The starting design is a helical minibinder of 72 residues, modelled against molybdenum cofactor guanylyltransferase from Alphaproteobacteria bacterium MarineAlpha6_Bin3.

Target: MTINKDKIIGVILAGGLSKRMKGGNKFLKELNGKPIIELVKNKASKQVTKLIINANVQSAKLKKFKLTIVKDTVKGFRGPLAGILSAMEFVEKKKIKWLATFPCDAPFFPINLVEKLINKARQRKCKIVFAESNKISHPVFGVWDVSLKKSLIKTLIDEDKKKMELFIKKHPYSKVNFPFSDLDPFFNINNKEEFDIAKKYVKQLNLYN

Starting design: MGFYDDLTPEEYMRKVDEAYDQVKNSPFKVFNLYRYYKAQAESRGVKPIFTFAEFKKLDTAREAFRELMASL

Backbone model:
């Protein structure tokens, strides 16, 4: 079995979208005329060989993106590790080494994110690399060696609330710092105030072209 | 996130000052600093004491960080 080390599959982690849809129009809120998840999709697509979505609902709105949708394969586990596991299973079947992860609610991440993370992984021989900005770690913006699948399964079976940090620390990992001048590029949009901040930022970007 | 070492209160406040210095010239400085505040609370498994609206009204952001340390 030959592993293609030059190809990268990306996943948008959208496992919590059913709760957002119940809670009103957060999923439908638009920046610059597009839903936030579409902004994530458009920017992530430019950084990976193939993009998929992890979601536990298959709405018509997600289907319009024409991307493969993978559900969590283990039930009863919450949070991003379950989505990462199901994405690793998909990537492994394609004989690809690397999975890149993107939250569905943070549309301003750098266009060179995956390039920087993968270069660090190869340089340091790490199995996990994730983004950092202003001393804040963003492990859901990361690249993951899919050989970690069995270790991740073991972590999900063990009942511990800090599973993400504990899982990462068991393996060779590194961080890449992404400095910024105006707004933290990894900020999430989960409430009205964060959405208002995002609108101000988009206006600034449009002013400068 | 929870990739921090155990810090003395003095070391913690020094890192708070460094985080402020990184964002002090930003038009979004208060929001950027609030994100750091939330990240520190979440990494310690506690709920942030202040919402963003409350955080903006504080006389100094250092007050929020001191309250967070006291709640641990």
């Amino acid at each position: 079995m030959t592993i293609n080390k030059d190809k990268i599959i990306g996943v948008i982690l959208a496992g919590g979208l059913s709760k957002r849809m119940k809670g009103g129009n957060k999923f439908l809120k638009e920046l610059n005329g597009k839903p936030i998840i579409e902004l994530v999709k458009n920017k992530a697509s430019k950084q990976v060989t193939k993009l998929i979505i992890n979601a536990n609902v298959q709405s018509a709105k997600l289907k319009k993106f024409k991307l493969t949708i993978v559900k969590d394969t283990v039930k009863g586990f919450r949070g991003p590790l379950a989505g990462i596991l199901s994405a690793m299973e998909f990537v492994e079947k394609k004989k690809i080494k690397w999975l890149a992860t993107f939250p569905c609610d943070a549309p301003f991440f750098p266009i060179n994110l995956v390039e920087k993370l993968i270069n660090k992984a190869r340089q340091r021989k790490c199995k996990i690399v994730f983004a950092e900005s202003n001393k804040i770690s963003h492990p859901v913006f990361g690249v993951w060696d899919v050989s970690l699948k069995k270790s991740l399964i073991k972590t999900l079976i063990d009942e511990d609330k800090k599973k993400m940090e504990l899982f990462i620390k068991k393996h060779p990992y590194s961080k890449v710092n992404f400095p910024f001048s105006d707004l933290d590029p990894f900020f999430n949009i989960n409430n009205k105030e964060e959405f208002d901040i995002a609108k101000k930022y988009v206006k600034q970007l449009n002013l400068y072209n | 996130m929870g990739f921090y070492d155990d810090l003395t209160p003095e070391e913690y406040m020094r890192k708070v000052d460094e985080a402020y210095d990184q964002v002090k010239n930003s038009p979004f400085k208060v929001f950027n600093l609030y994100r750091y505040y939330k990240a520190q609370a979440e990494s310690r498994g506690v709920k942030p004491i202040f919402t963003f609206a409350e955080f903006k009204k504080l006389d100094t952001a250092r007050e929020a960080f001191r309250e967070l340390m006291a709640s641990l």

All structures and outcomes here are computed predictions of the interface, not measurements. Residues numbered above 100 are the target's, and the rest are the binder's.

The binder's F28, in a loop, and F31, on helix 2, sit against the target's L183 and I197. N32 and R35 follow the target loop around D184, helix 1 meets N134, K135 and F180, and F3 rests by F130 and I168. Each trial modifies the reference, the best design so far.

## Trial 1

True or false: R35M+K56H is predicted to cost the binder some of its binding?

True, predicted binding is lost. R35 lies against F187 and forms a salt bridge with D184, whereas neutral methionine only brushes I136 and E194. The binder shifts, and F3 leaves F130, E165 and I168. Position 56 makes no lasting contact either way, so the missing arginine is the likelier cause.

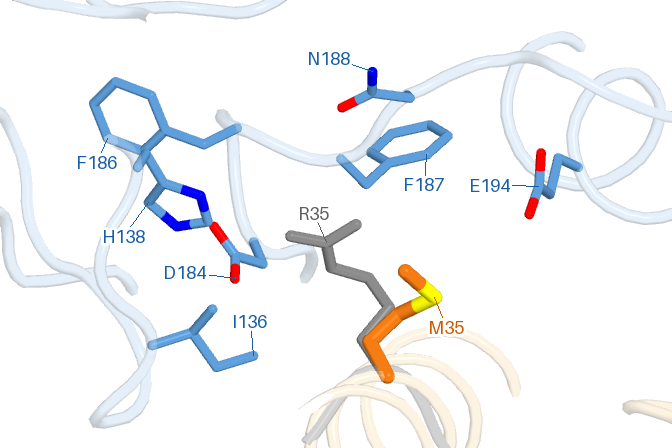
R35M near D184 and F187, with the old side chain gray, the new one orange and target residues blue. Each close-up shows one of several predicted models, with close polar atoms joined by dashes; a bond that most other predictions lack is treated as absent in the text.

## Trial 2

Is the S26M+F28L+K38D variant predicted to bind more tightly than the reference?

No, far less tightly, and the model finds no reliable placement. In the reference, S26 hydrogen-bonds to D182's backbone and F28 nestles among L183, I197 and Y201. Methionine lacks the hydroxyl, leucine offers less surface, and D38 could repel the nearby E194. Any of these may contribute.

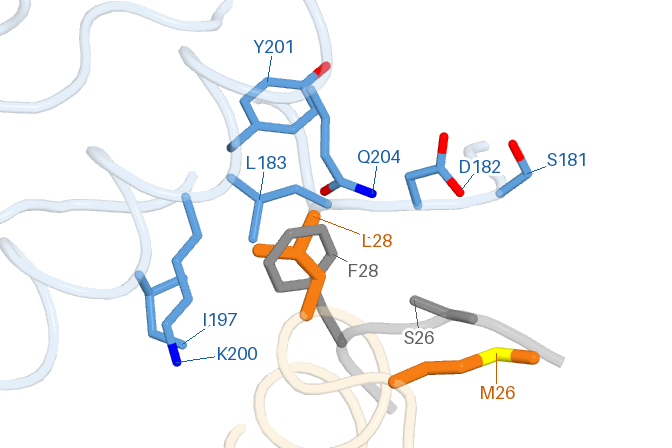
S26M and F28L with the target's D182, L183, I197 and Y201.

## Trial 3

Does F28L+F31L+R35M weaken or strengthen predicted binding?

It greatly weakens predicted binding, leaving the binder's position uncertain. The rings covering L183, F187, I197 and Y201 go, along with the charge that pairs with D184. Hydrophobic character alone seems insufficient across these positions, though their effects cannot be separated.

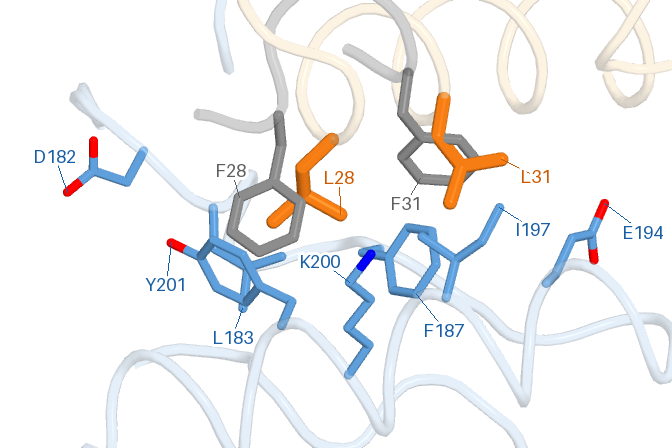
F28L and F31L with the target's L183, F187, I197 and Y201.

## Trial 4

True or false: Q22A+F28V would reduce modelled binding?

True, modelled binding falls sharply, and no dependable complex emerges. Alanine shortens the helix 1 side chain that meets N134, and valine probably cannot span L183 to Y201 as phenylalanine does. Every F28 variant so far fares badly, which implicates the ring without isolating it.

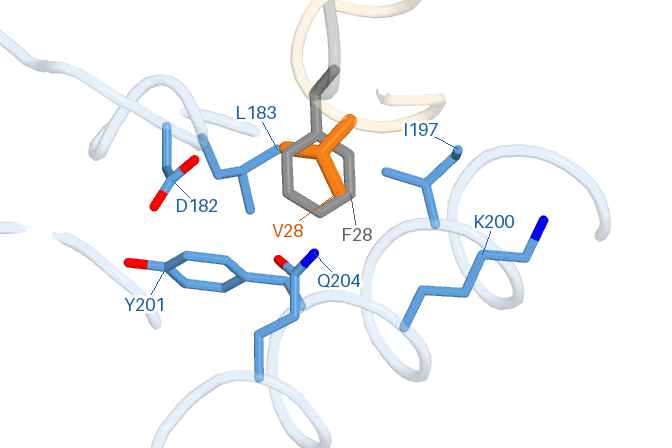
F28V with the target's L183, I197, K200 and Y201.

## Trial 5

Is the G2N+N32L variant expected to bind more tightly than the reference?

No, it is expected to bind about as tightly, and it is not kept. Position 2 gives up only glancing contact with E165 and K169. N32 hydrogen-bonds to the backbone of D182 and D184. Leucine cannot, but it rests against F180, L183 and D184, so nonpolar contact may compensate.

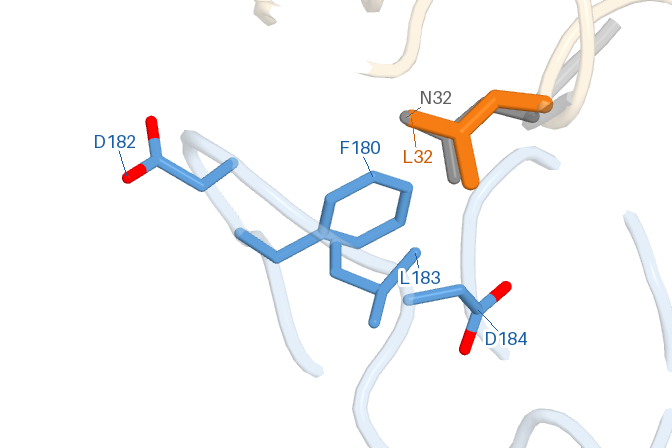
N32L with the target's F180, D182, L183 and D184.

## Trial 6

Does M1L+E18L+Y36H weaken or strengthen computed binding?

It weakens computed binding. On helix 1, leucine removes E18's salt bridge with K135. On helix 2, the smaller histidine only skims I136, where tyrosine sits firmly. M1 has little contact to lose. The binder shifts, with F52 reaching I197 and F3 leaving F130 and I168, plausibly because its hold on K135 and I136 loosens.

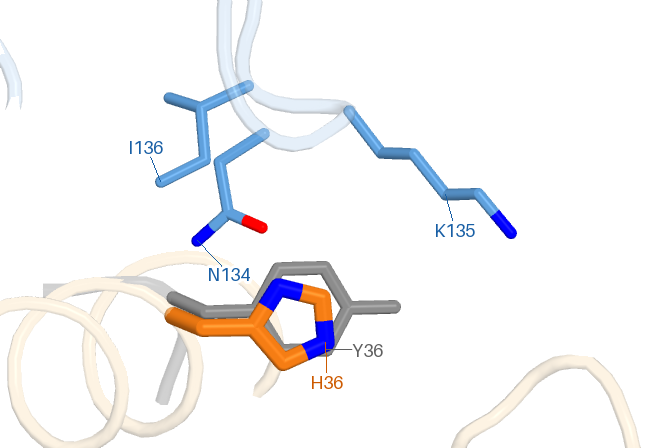
Y36H with the target's N134, K135 and I136.

## Trial 7

True or false: Y4D+K15A+F52Y would cost the binder some predicted binding?

False; it gains predicted binding and becomes the reference. The contacts do not explain why. Loop position 4 has no stable partner before or after, position 15 still grazes K135, and either ring at 52, on helix 3, leans on E193. All three replacements carry forward.

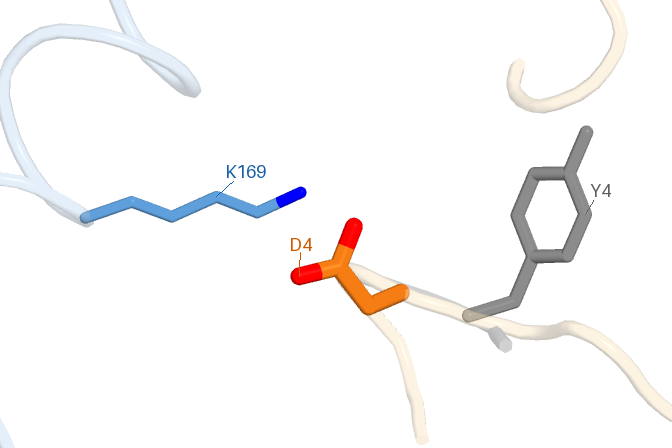
Y4D with the target's K169.

## Trial 8

Is the A15S+N32Q variant predicted to bind more tightly than the new reference?

No, it is predicted to bind far less tightly. The longer glutamine keeps the hydrogen bond to D184's backbone but loses that to D182. S15 no longer grazes K135, and E18 and Y36 lose packing there too. Since leucine is tolerated at 32 without these bonds, the missing bond alone is a poor explanation. Glutamine's fit or the serine may matter.

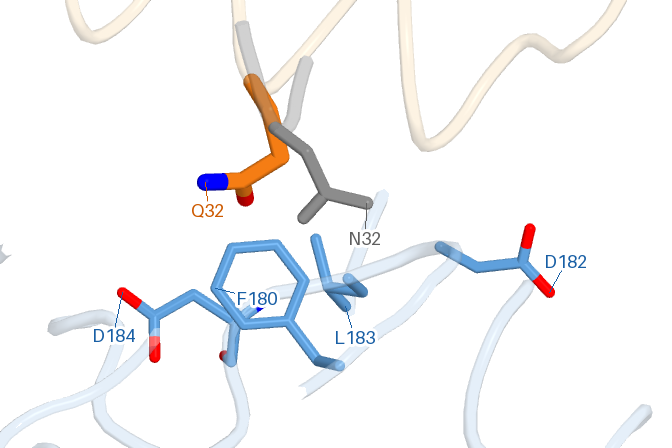
N32Q with the target's F180, D182 and D184.

## Trial 9

Does A19G+K38Y+A39L weaken or strengthen modelled binding?

It weakens modelled binding. A39 fits against I136, yet the larger leucine hardly reaches it, suggesting that bulk fits poorly here. Y38 loses lysine's light touch on E194, while G19 loses faint contact with N134 and K135 and may loosen helix 1. Q22 and S26 gain hydrogen bonds, but E18 and R35 lose packing.

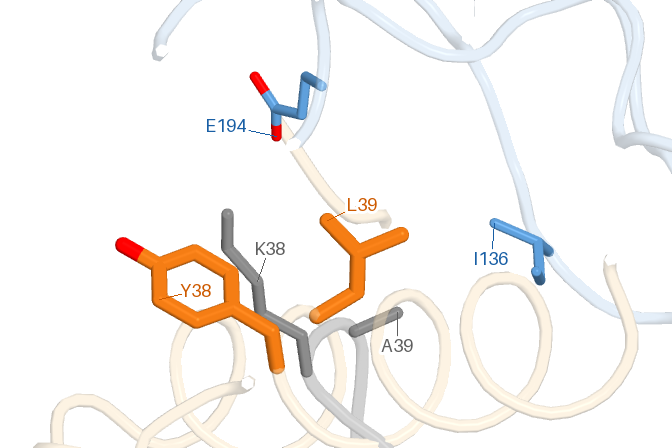
K38Y and A39L with the target's I136 and E194.

## Trial 10

True or false: F3E+A39E is expected to cost binding?

True, the expected loss is large. F3 lies among F130, I168 and the side chains of E165, K169 and K175. Glutamate holds none of them, probably because its charge suits this partly hydrophobic patch poorly. E18's salt bridge also disappears. E39 still meets I136, making F3E the stronger suspect.

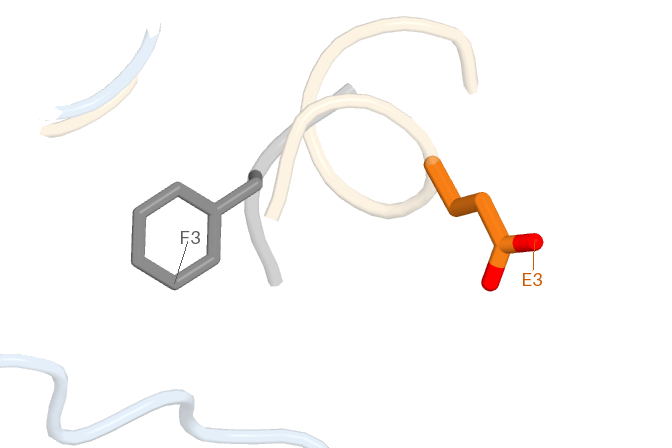
F3E, with the old binder overlaid on the new pose and no target residue near enough to draw.

## Trial 11

Is the Y12R+V16A variant computed to bind more tightly than the reference?

Yes, computed binding is tighter, and this variant becomes the reference. Neither helix 1 position has a persistent target contact, before or after. An indirect effect on how the helix sits is possible, but the contacts offer no explanation.

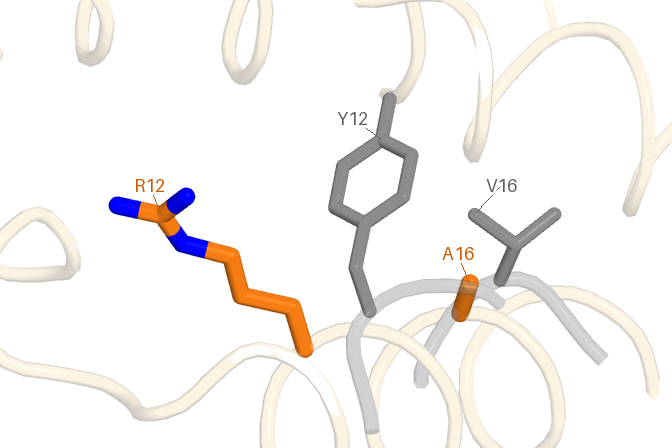
Y12R and V16A, with no target residue in drawing range.

## Trial 12

Does V30D+V46A+E67R weaken or strengthen predicted binding?

Neither; predicted binding is roughly steady, and the reference stays. These positions lie on helix 2, a loop and helix 4 without engaging the target, which may be why even changes of charge matter little.

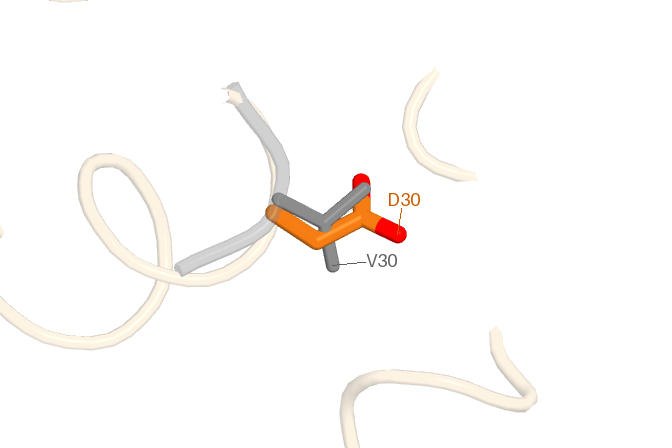
V30D, with no target residue close enough to show.

## Trial 13

True or false: E18D+F31H would reduce modelled binding?

True, modelled binding is lost. Aspartate keeps E18's charge but loses the salt bridge with K135, probably for lack of reach. The smaller, more polar histidine retains F187 and I197 but lets go of L183 and E194. A new hydrogen bond from R35 to N188 apparently does not make up the difference.

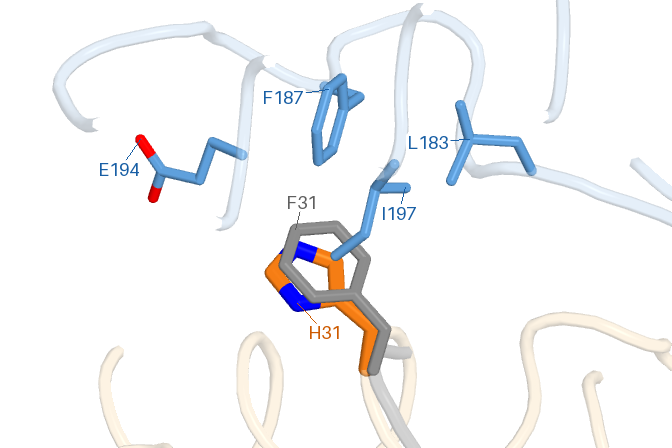
F31H with the target's L183, F187, E194 and I197.

## Trial 14

Is the N32S+R35Q variant predicted to bind more tightly than the reference?

No, predicted binding is far weaker, with no trustworthy bound arrangement. In the reference, both helix 2 residues grip the loop around D184. Serine may be too short to reach its backbone, and neutral glutamine cannot form the salt bridge.

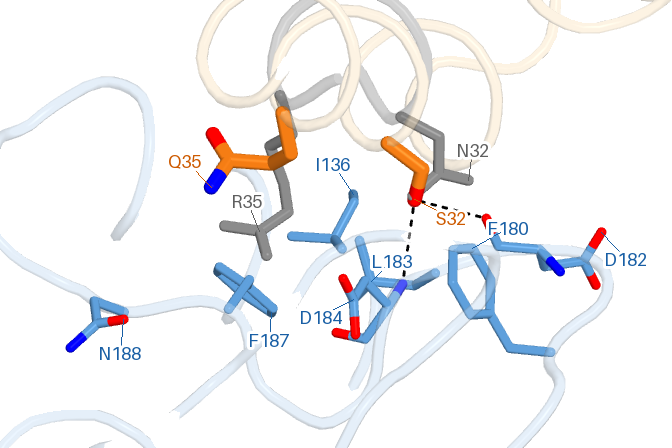
N32S and R35Q with the target's F180, D182, D184 and F187.

## Trial 15

Does P9D+V46A+E67R weaken or strengthen computed binding?

Neither; computed binding stays about level, and the reference is unchanged. Position 9, on helix 1, makes no sustained target contact with either side chain. Nor do 46 and 67, consistent with their tolerance in trial 12.

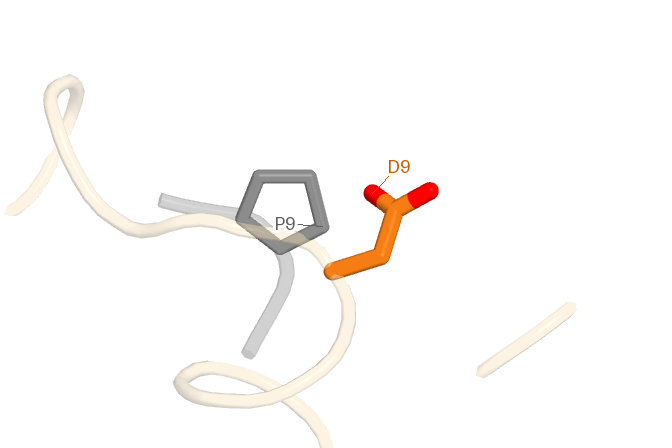
P9D, with no target residue near enough to appear.

## The final design

The best design comes from trial 11 and carries Y4D+Y12R+K15A+V16A+F52Y.

Final sequence: MGFDDDLTPEERMRAADEAYDQVKNSPFKVFNLYRYYKAQAESRGVKPIFTYAEFKKLDTAREAFRELMASL

Its predicted binding is far better than the starting design's, and its interface is modelled with confidence. In this model, D4 forms a salt bridge with K175, though it also lies near the like-charged E132, and D5 pairs with K169. D4 shows no such bridge in trial 7, so this is an uncertain explanation for that gain.

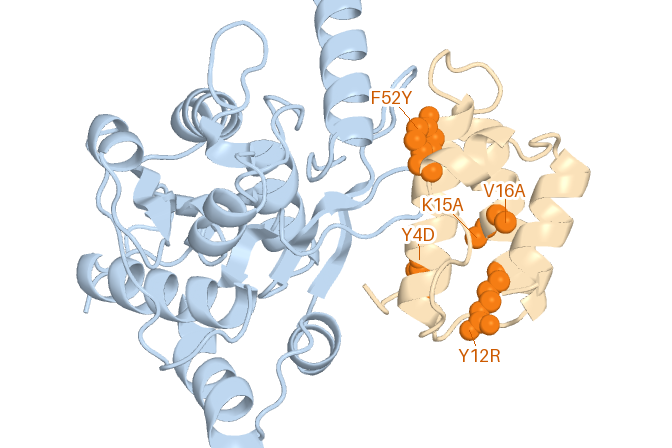
The final complex, with the target pale blue, the binder pale orange and side chains that differ from the start as orange spheres.

## What the target wants

The predictions favor phenylalanine at binder position 3, against the target's F130 and I168, and at 28 and 31, across L183 and I197. They also favor long charged side chains, with E18 reaching K135 and R35 reaching D184. Y36 and a small A39 suit I136, and S26 supplies a hydroxyl for D182's backbone. Position 32 accepts asparagine or leucine, while variants with glutamine or serine fare badly. Because replacements come in groups, each preference is an inference.

The predictions argue against shrinking the aromatic anchors or making them polar, and against shortening or neutralizing the salt-bridging residues. They favor keeping that core intact and varying the positions at or beyond its edge.